Designing a minibinder against a NirD/YgiW/YdeI family protein

Our target is a stress tolerance protein of the NirD/YgiW/YdeI family, from Alphaproteobacteria. The site is a patch of largely acidic strands and loops, beside a loop that presents lysine, histidine, leucine and methionine in a row. Every structure and every verdict on binding here comes from computation, and none from experiment.

The target sequence is: MKTRFFVTAAMVLAATGAYAQYTGPSAEKVAGSVKEILAKPVDDQKVVLQGSLVKHVKNDRYIFADSTGQIQVEIDTEDFPAGMKVSDKSRVEIVGEVEKHLMGDPEIDVDTVRML

Our starting binder, 93 residues long, is: EEEEEVLLEIEVRDPEGRRKATFTVFRRGDDLYLRARLVKKNEEGVITVFEGELEATEEMLELLKSYKKQPDPKKAFKRVMREMENLEEYFNQ

Predicted structure:
């Protein structure tokens, strides 16, 4: 006697019916500008921003700027595009999360950097 | 004179075990306080790198509680050490 489970059939059907068709509002909030983040920072809030890394501060920390403001970001070396040089003239998209601190201004913990 | 009610204590160690960071949030009277302590082990023993106390906010308490929810201990240690560095700068001014 084998223990056998068709555990995926019902889940596939539900995902196809409910999630594939949903086009209404989402409770998940992704911040789209520096100004939005600084006005009301929410720890771990997802961010997707387009702008430039205008300055290297120290170690893995940079200043990111878009048309609405500037914010410090933390980018591990391996998260930069491989084989490409990123300068203050490069337009980039960064994806990451807001990181609140006990003291000081919020930052972004960057997961990916993409050249635009 | 006033008793301290500990509300939260967080202790993290770096992966190599050379450093230990402790945050303690406690109430003294109607006010919240944060005590931070960083120790480092070297060839001569254990030394206190930094220790300090400041008035805290409920927002700080909630942020520190969230560090316990981080399932990746390396990320938790990185977050805690960044906060410890910020506090060390604050107290050394």
């Amino acid at each position: 006697m084998k223990t056998r489970f068709f555990v995926t059939a019902a889940m596939v059907l539900a995902a196809t019916g409910a999630y594939a068709q949903y086009t209404g509002p989402s409770a998940e909030k992704v911040a789209g500008s520096v100004k939005e983040i600084l006005a009301k920072p929410v720890d771990d809030q997802k961010v997707v921003l387009q702008g430039s890394l205008v300055k290297h501060v120290k170690n893995d920390r940079y200043i990111f700027a878009d048309s609405t403001g500037q914010i410090q970001v933390e980018i591990d070396t391996e998260d930069f595009p491989a084989g490409m040089k990123v300068s203050d003239k490069s337009r980039v998209e960064i994806v990451g999360e807001v990181e609140k601190h006990l003291m000081g201004d919020p930052e972004i913990d960057v997961d990916t950097v993409r050249m635009l | 004179e006033e008793e301290e009610e500990v509300l939260l204590e967080i202790e993290v160690r770096d992966p190599e075990g050379r450093r230990k960071a402790t945050f303690t949030v406690f109430r003294r009277g109607d006010d919240l306080y944060l005590r931070a302590r960083l120790v480092k082990k070297n060839e001569e023993g254990v030394i206190t790198v930094f220790e300090g106390e400041l008035e805290a906010t409920e927002e700080m308490l909630e942020l520190l509680k969230s560090y316990k929810k981080q399932p990746d201990p390396k990320k938790a240690f990185k977050r805690v050490m960044r906060e410890m560095e910020n506090l060390e700068e604050y107290f050394n001014q």

That target loop runs from Lys100 through His101 and Leu102 to Met103, and the binder meets it mainly with two helices. The binder's Met60, Leu63 and Leu64, on the first helix, gather around Leu102 together with Phe23 from a strand. The second helix carries Lys78, Arg79 and Arg82, which pair with target carboxylates, then Glu83, Leu87 and Tyr90, which lie along the loop. We compare each design with the parent sequence, meaning the best one so far.

1. We begin with R79H and E83W, both on the second helix, and predicted binding is weaker. The binder's Arg79 forms salt bridges with the target's Asp43 and Glu99 and a hydrogen bond to the Lys100 backbone, whereas histidine only rests against Glu99. At position 83, tryptophan keeps contact with the target's Leu102 and bonds to the Lys100 backbone, but gives up glutamate's hydrogen bonds to His101 and the Leu102 backbone. Either substitution could be responsible, and we keep neither.

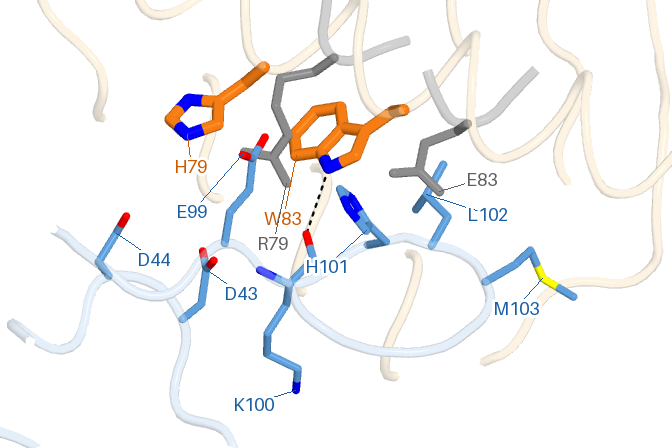
R79H and E83W near the target's Asp43, Glu99 and Lys100 to Met103, with old side chains in gray, new ones in orange and target residues in blue. These views use one predicted model apiece and draw its polar contacts as dashes; a bond that most other predictions lack is treated as absent in the text.

2. With R13E on the first strand and N86I on the second helix, computed binding goes up. Position 13 has no lasting contact with the target in either form. The binder's Asn86 only grazes the target's His101 and Met103, while isoleucine sits against both. The binder settles a little differently, and its Arg79 loses the bridge to the target's Glu99. Added nonpolar contact is a plausible explanation, although this pair cannot establish it. Both substitutions enter the parent sequence.

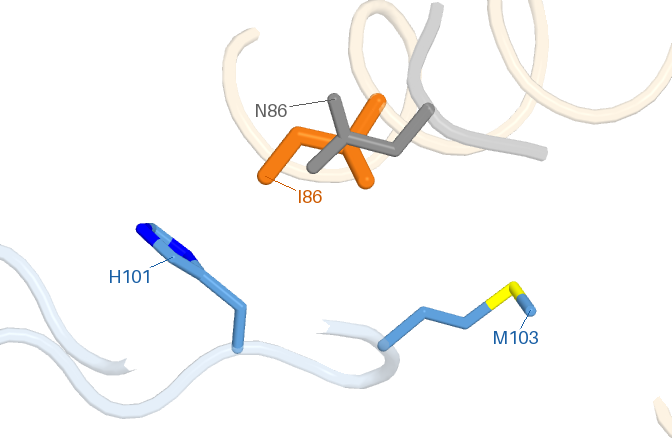
N86I beside the target's His101 and Met103.

3. Next come E11K on the first strand and P73E on the second helix, a combination computed to be favorable. Neither position engages the target, before or after. The differences appear elsewhere: the binder's Lys75 and Arg79 both pair with the target's Asp44, and Arg79 recovers Glu99. Replacing a proline might alter how the helix presents these charges, but the contacts do not reveal which substitution matters or how. We carry both forward.

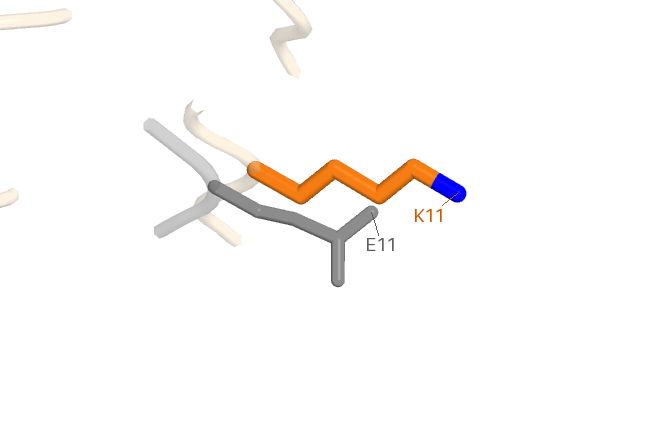
E11K, with no target residue near enough to be drawn.

4. R79Y comes on its own, and predicted binding is much weaker. In the parent sequence, Arg79 bridges the target's Asp43, Asp44 and Glu99 and bonds to the Lys100 backbone. Tyrosine merely brushes Glu99 and Asp109, and the binder's Lys75 also lets go of Asp44. This acidic cluster appears to need a long, positively charged side chain, which would fit the histidine result too. Arginine stays.

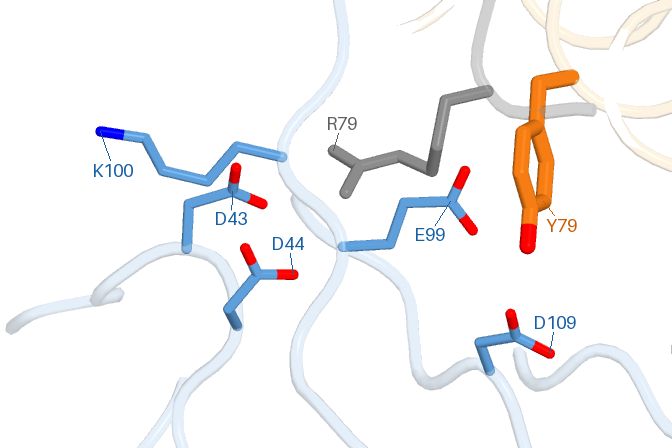
R79Y among the target's Asp43, Asp44, Glu99, Lys100 and Asp109.

5. Now we pair L63Y on the first helix with K78N on the second, and computed binding goes down sharply. The binder's Leu63 lies against the target's Asp43, His101 and Leu102. Tyrosine holds on to Leu102 and adds contact with Lys100, including a backbone hydrogen bond, but leaves the other two. Asparagine at 78 loses lysine's salt bridge to the target's Asp76, and the binder moves. A poorer fit, a lost charge or both could be the cause, and the parent sequence stands.

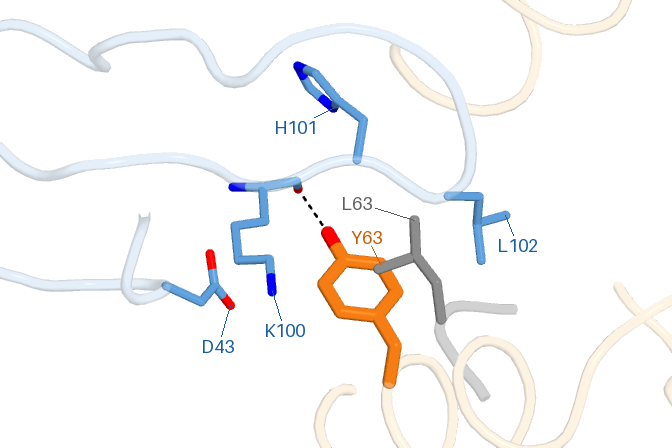
L63Y next to the target's Asp43, Lys100, His101 and Leu102.

6. M60Y, on the first helix, is computed to be strongly unfavorable. Methionine here nestles against the target's Leu102. Tyrosine does so too and even adds a hydrogen bond to that residue's backbone, while the binder's Arg79 loses its bridge to the target's Asp44. Those changes hardly explain so large a drop. Perhaps a rigid ring fits this spot less well than a flexible chain, so we keep methionine and note that an extra hydrogen bond guarantees nothing.

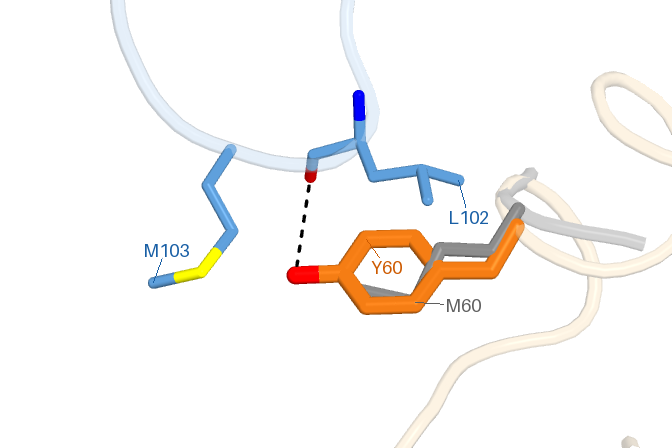
M60Y with the target's Leu102 and Met103.

7. E89D shortens an acidic side chain on the second helix, and predicted binding is essentially unchanged. Glutamate reaches the target's Lys58, and aspartate does not. The bridges from the binder's Arg79 to the target's Glu99 and from the binder's Glu85 to the target's Arg61 also disappear. Some salt bridges seem to contribute little, perhaps because water competes well for exposed charges. With nothing gained, Glu89 remains.

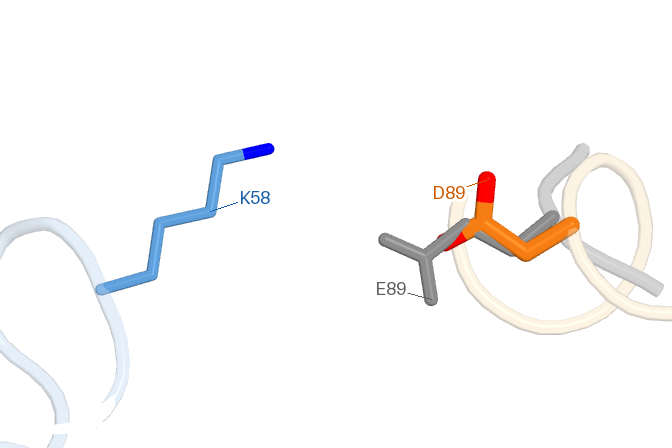
E89D and the target's Lys58.

8. For L63D together with K75R, computed binding goes down. Aspartate at 63 only skims the target's Lys100 and Leu102, in place of leucine's close fit with Asp43, His101 and Leu102. Arginine at 75, on the second helix, keeps the positive charge but loses the bridge to the target's Asp44 and just brushes Asp109. The binder shifts, and its Arg79 parts from Asp44 and Glu99. A carboxylate is probably a poor neighbor for a leucine, but we cannot separate the two effects. Both substitutions are dropped.

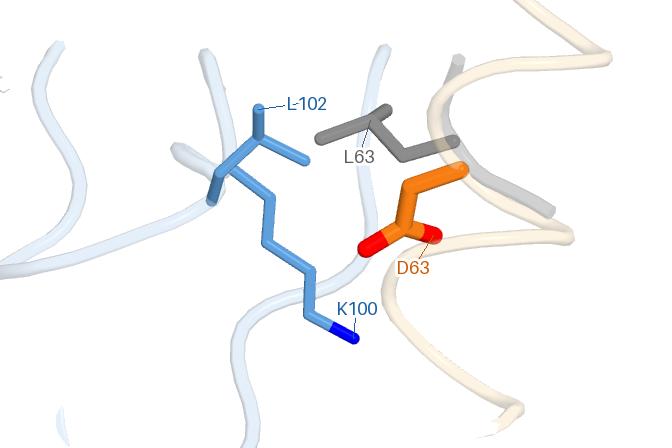
L63D near the target's Lys100 and Leu102, with the old binder overlaid on the new pose.

9. The next design combines E83F and E89K, and predicted binding is far weaker. Phenylalanine at 83 touches the target's Leu102 but cannot make glutamate's hydrogen bonds to His101 and the Leu102 backbone. Lysine at 89 loses the bridge to the target's Lys58, and the binder repositions, taking its Phe23 off Leu102. Since losing the Lys58 bridge was tolerated in design 7, suspicion falls on the aromatic ring, though the charge reversal may contribute. We retain the parent sequence.

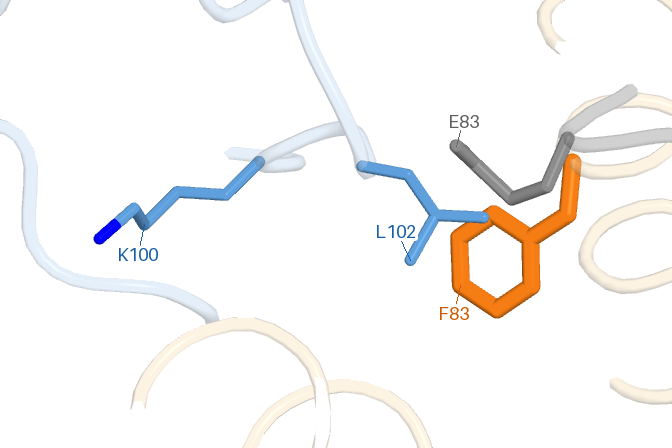
E83F by the target's Lys100 and Leu102, with the old binder superimposed on the new pose.

10. R82Y, alone on the second helix, is computed to be unfavorable. The binder's Arg82 sits close to the target's Arg61, another positive charge, while forming a salt bridge with Glu107. Tyrosine removes that potential repulsion and lies against Arg61 and His101, but the bridge is gone and the binder changes position. Pairing with Glu107 seems to be worth more than relief from the neighboring charge, and Arg82 stays.

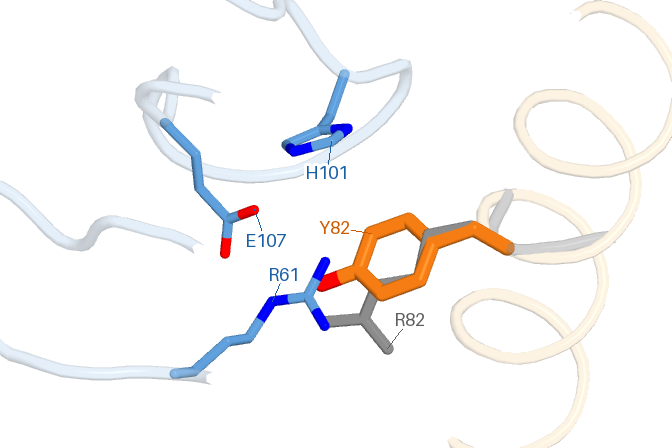
R82Y with the target's Arg61, His101 and Glu107, the old binder laid over the new pose.

11. We return to position 83 with E83N, and predicted binding is stronger. Asparagine gives up the hydrogen bond to the target's His101, yet still fits against His101 and Leu102 and bonds to the Leu102 backbone. The binder's Tyr67 now bonds to the target's Lys100 backbone in place of Arg79, which gains a bridge to Asp109. A small, neutral polar group may suit this acidic neighborhood while preserving the Leu102 backbone bond that both aromatic replacements lose. Asn83 joins the parent sequence.

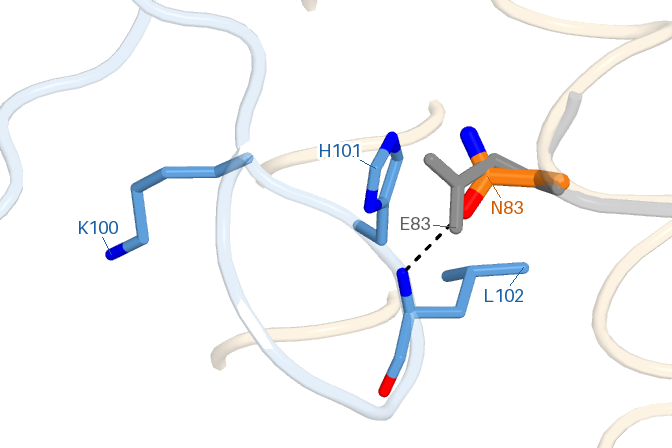
E83N alongside the target's Lys100, His101 and Leu102, with the old binder aligned to the new pose.

12. E13K restores a positive charge on the first strand, and computed binding stays about level. Neither side chain holds a contact with the target, although the binder's Leu34 now meets the target's Leu102. Charge at 13 appears to matter little, which points toward N86I as the useful half of design 2. We leave Glu13 in place.

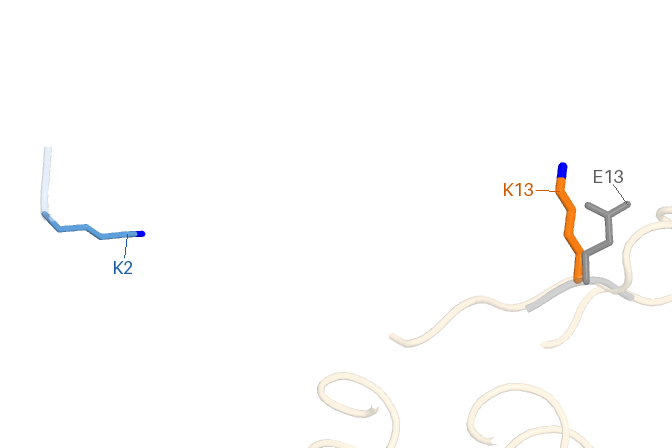
E13K and the target's Lys2.

13. With I86S, computed binding goes down steeply. Isoleucine covers the target's His101 and Met103, while the small, polar serine engages neither. The binder shifts, and its Arg82 loses close contact with the target's Arg61. Taken with the original asparagine, this suggests that position 86 needs enough nonpolar bulk to reach the loop. Ile86 is retained.

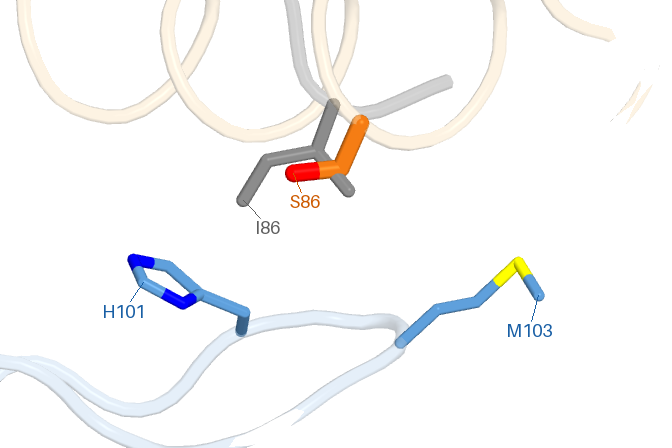
I86S facing the target's His101 and Met103.

14. L63H and Y67Q both lie on the first helix, and together they are computed to be unfavorable. Histidine at 63 maintains contact with the target's His101 and Leu102 but loses Asp43 and Lys100. Glutamine at 67 gives up tyrosine's hydrogen bond to the Lys100 backbone, and the binder sits differently. Looser contact around Lys100 could explain the result, with either substitution contributing. Neither is adopted.

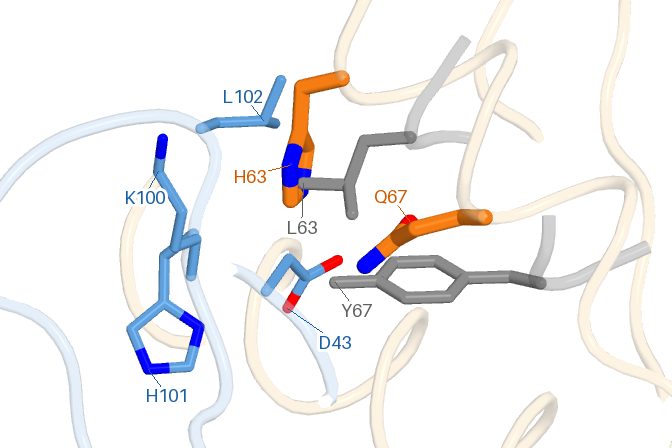
L63H and Y67Q around the target's Asp43, Lys100, His101 and Leu102.

15. When F77N accompanies R82H on the second helix, predicted binding is weaker. Position 77 makes no stable contact with the target either way. Histidine at 82 hydrogen-bonds to the target's Arg61 and Glu99 but, like tyrosine, forfeits the Glu107 bridge. The binder moves, and its Ile86 leaves the target's Met103. The lost bridge is a likely cause, though removing phenylalanine could also disturb the binder's own fold. The parent sequence is unchanged.

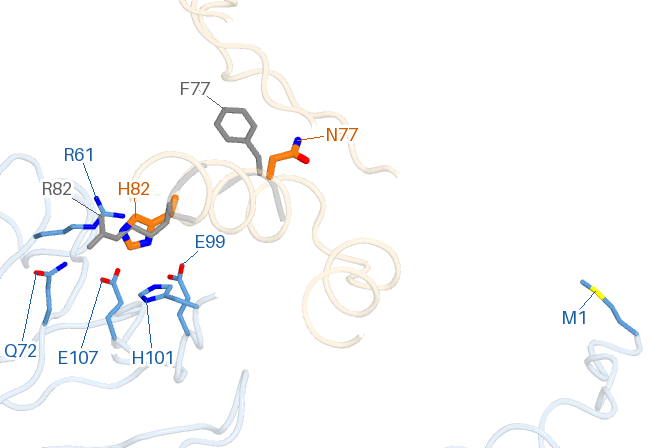
R82H and F77N, with target residues including Arg61, Glu99, His101 and Glu107.

16. Q70D, in a binder loop, comes with L87E on the second helix, and computed binding goes down. Position 70 stays clear of the target, and glutamate at 87 still touches the target's Met103, as leucine does. The binder's Arg79 loses the target's Asp109, and its Arg82 loses His101. Added negative charge may sit poorly near an acidic site, or glutamate may be a worse partner for methionine, but the contacts do not decide it. We keep neither substitution.

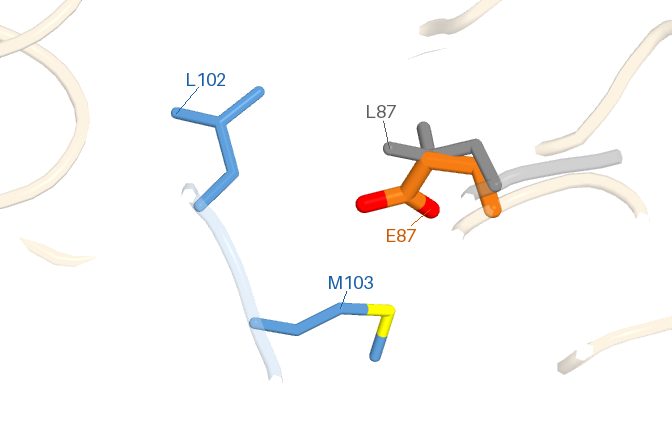
L87E close to the target's Leu102 and Met103.

The best design overall is design 11, which carries E11K, R13E, P73E, E83N and N86I. Its predicted binding is much stronger than that of the starting binder, and its interface is modelled with confidence.

Its sequence is: EEEEEVLLEIKVEDPEGRRKATFTVFRRGDDLYLRARLVKKNEEGVITVFEGELEATEEMLELLKSYKKQPDEKKAFKRVMRNMEILEEYFNQ

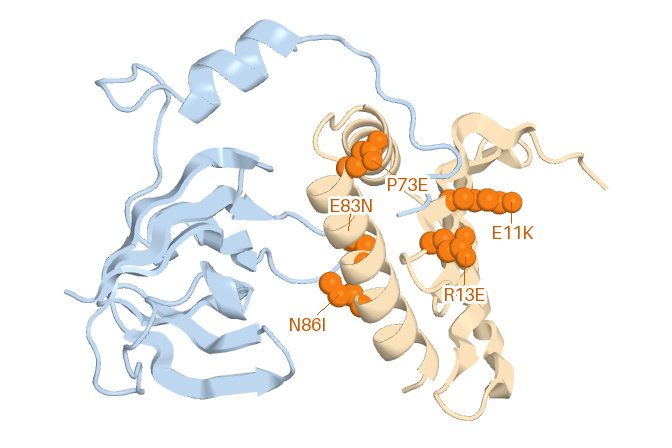
The whole final complex, with the target in pale blue, the binder in pale orange and side chains that differ from the start as orange spheres.

So what does this target want? The predictions favor nonpolar cover for its Lys100 to Met103 loop. The binder's Phe23, Met60, Leu63 and Leu64 surround Leu102, Ile86 spans His101 and Met103, and Leu87 and Tyr90 also meet Met103. The evidence is most direct for methionine at 60 and isoleucine at 86, since positions 63 and 87 change only in pairs. At 83, a small neutral side chain that bonds to the Leu102 backbone is preferred.

Beside the loop, the predictions favor positive charge. The binder's Arg79 serves the target's Asp43, Asp44, Glu99 and Asp109, and its Arg82 pairs with Glu107, while Lys74, Lys75 and Lys78 add bridges to nearby aspartates. Binder position 13 tolerates either charge, and 89 tolerates a shorter acid. The predictions argue against tyrosine at 60, serine at 86 and replacing either arginine with a neutral ring, and, less certainly, against aromatics at 83 and polar side chains at 63 or 87.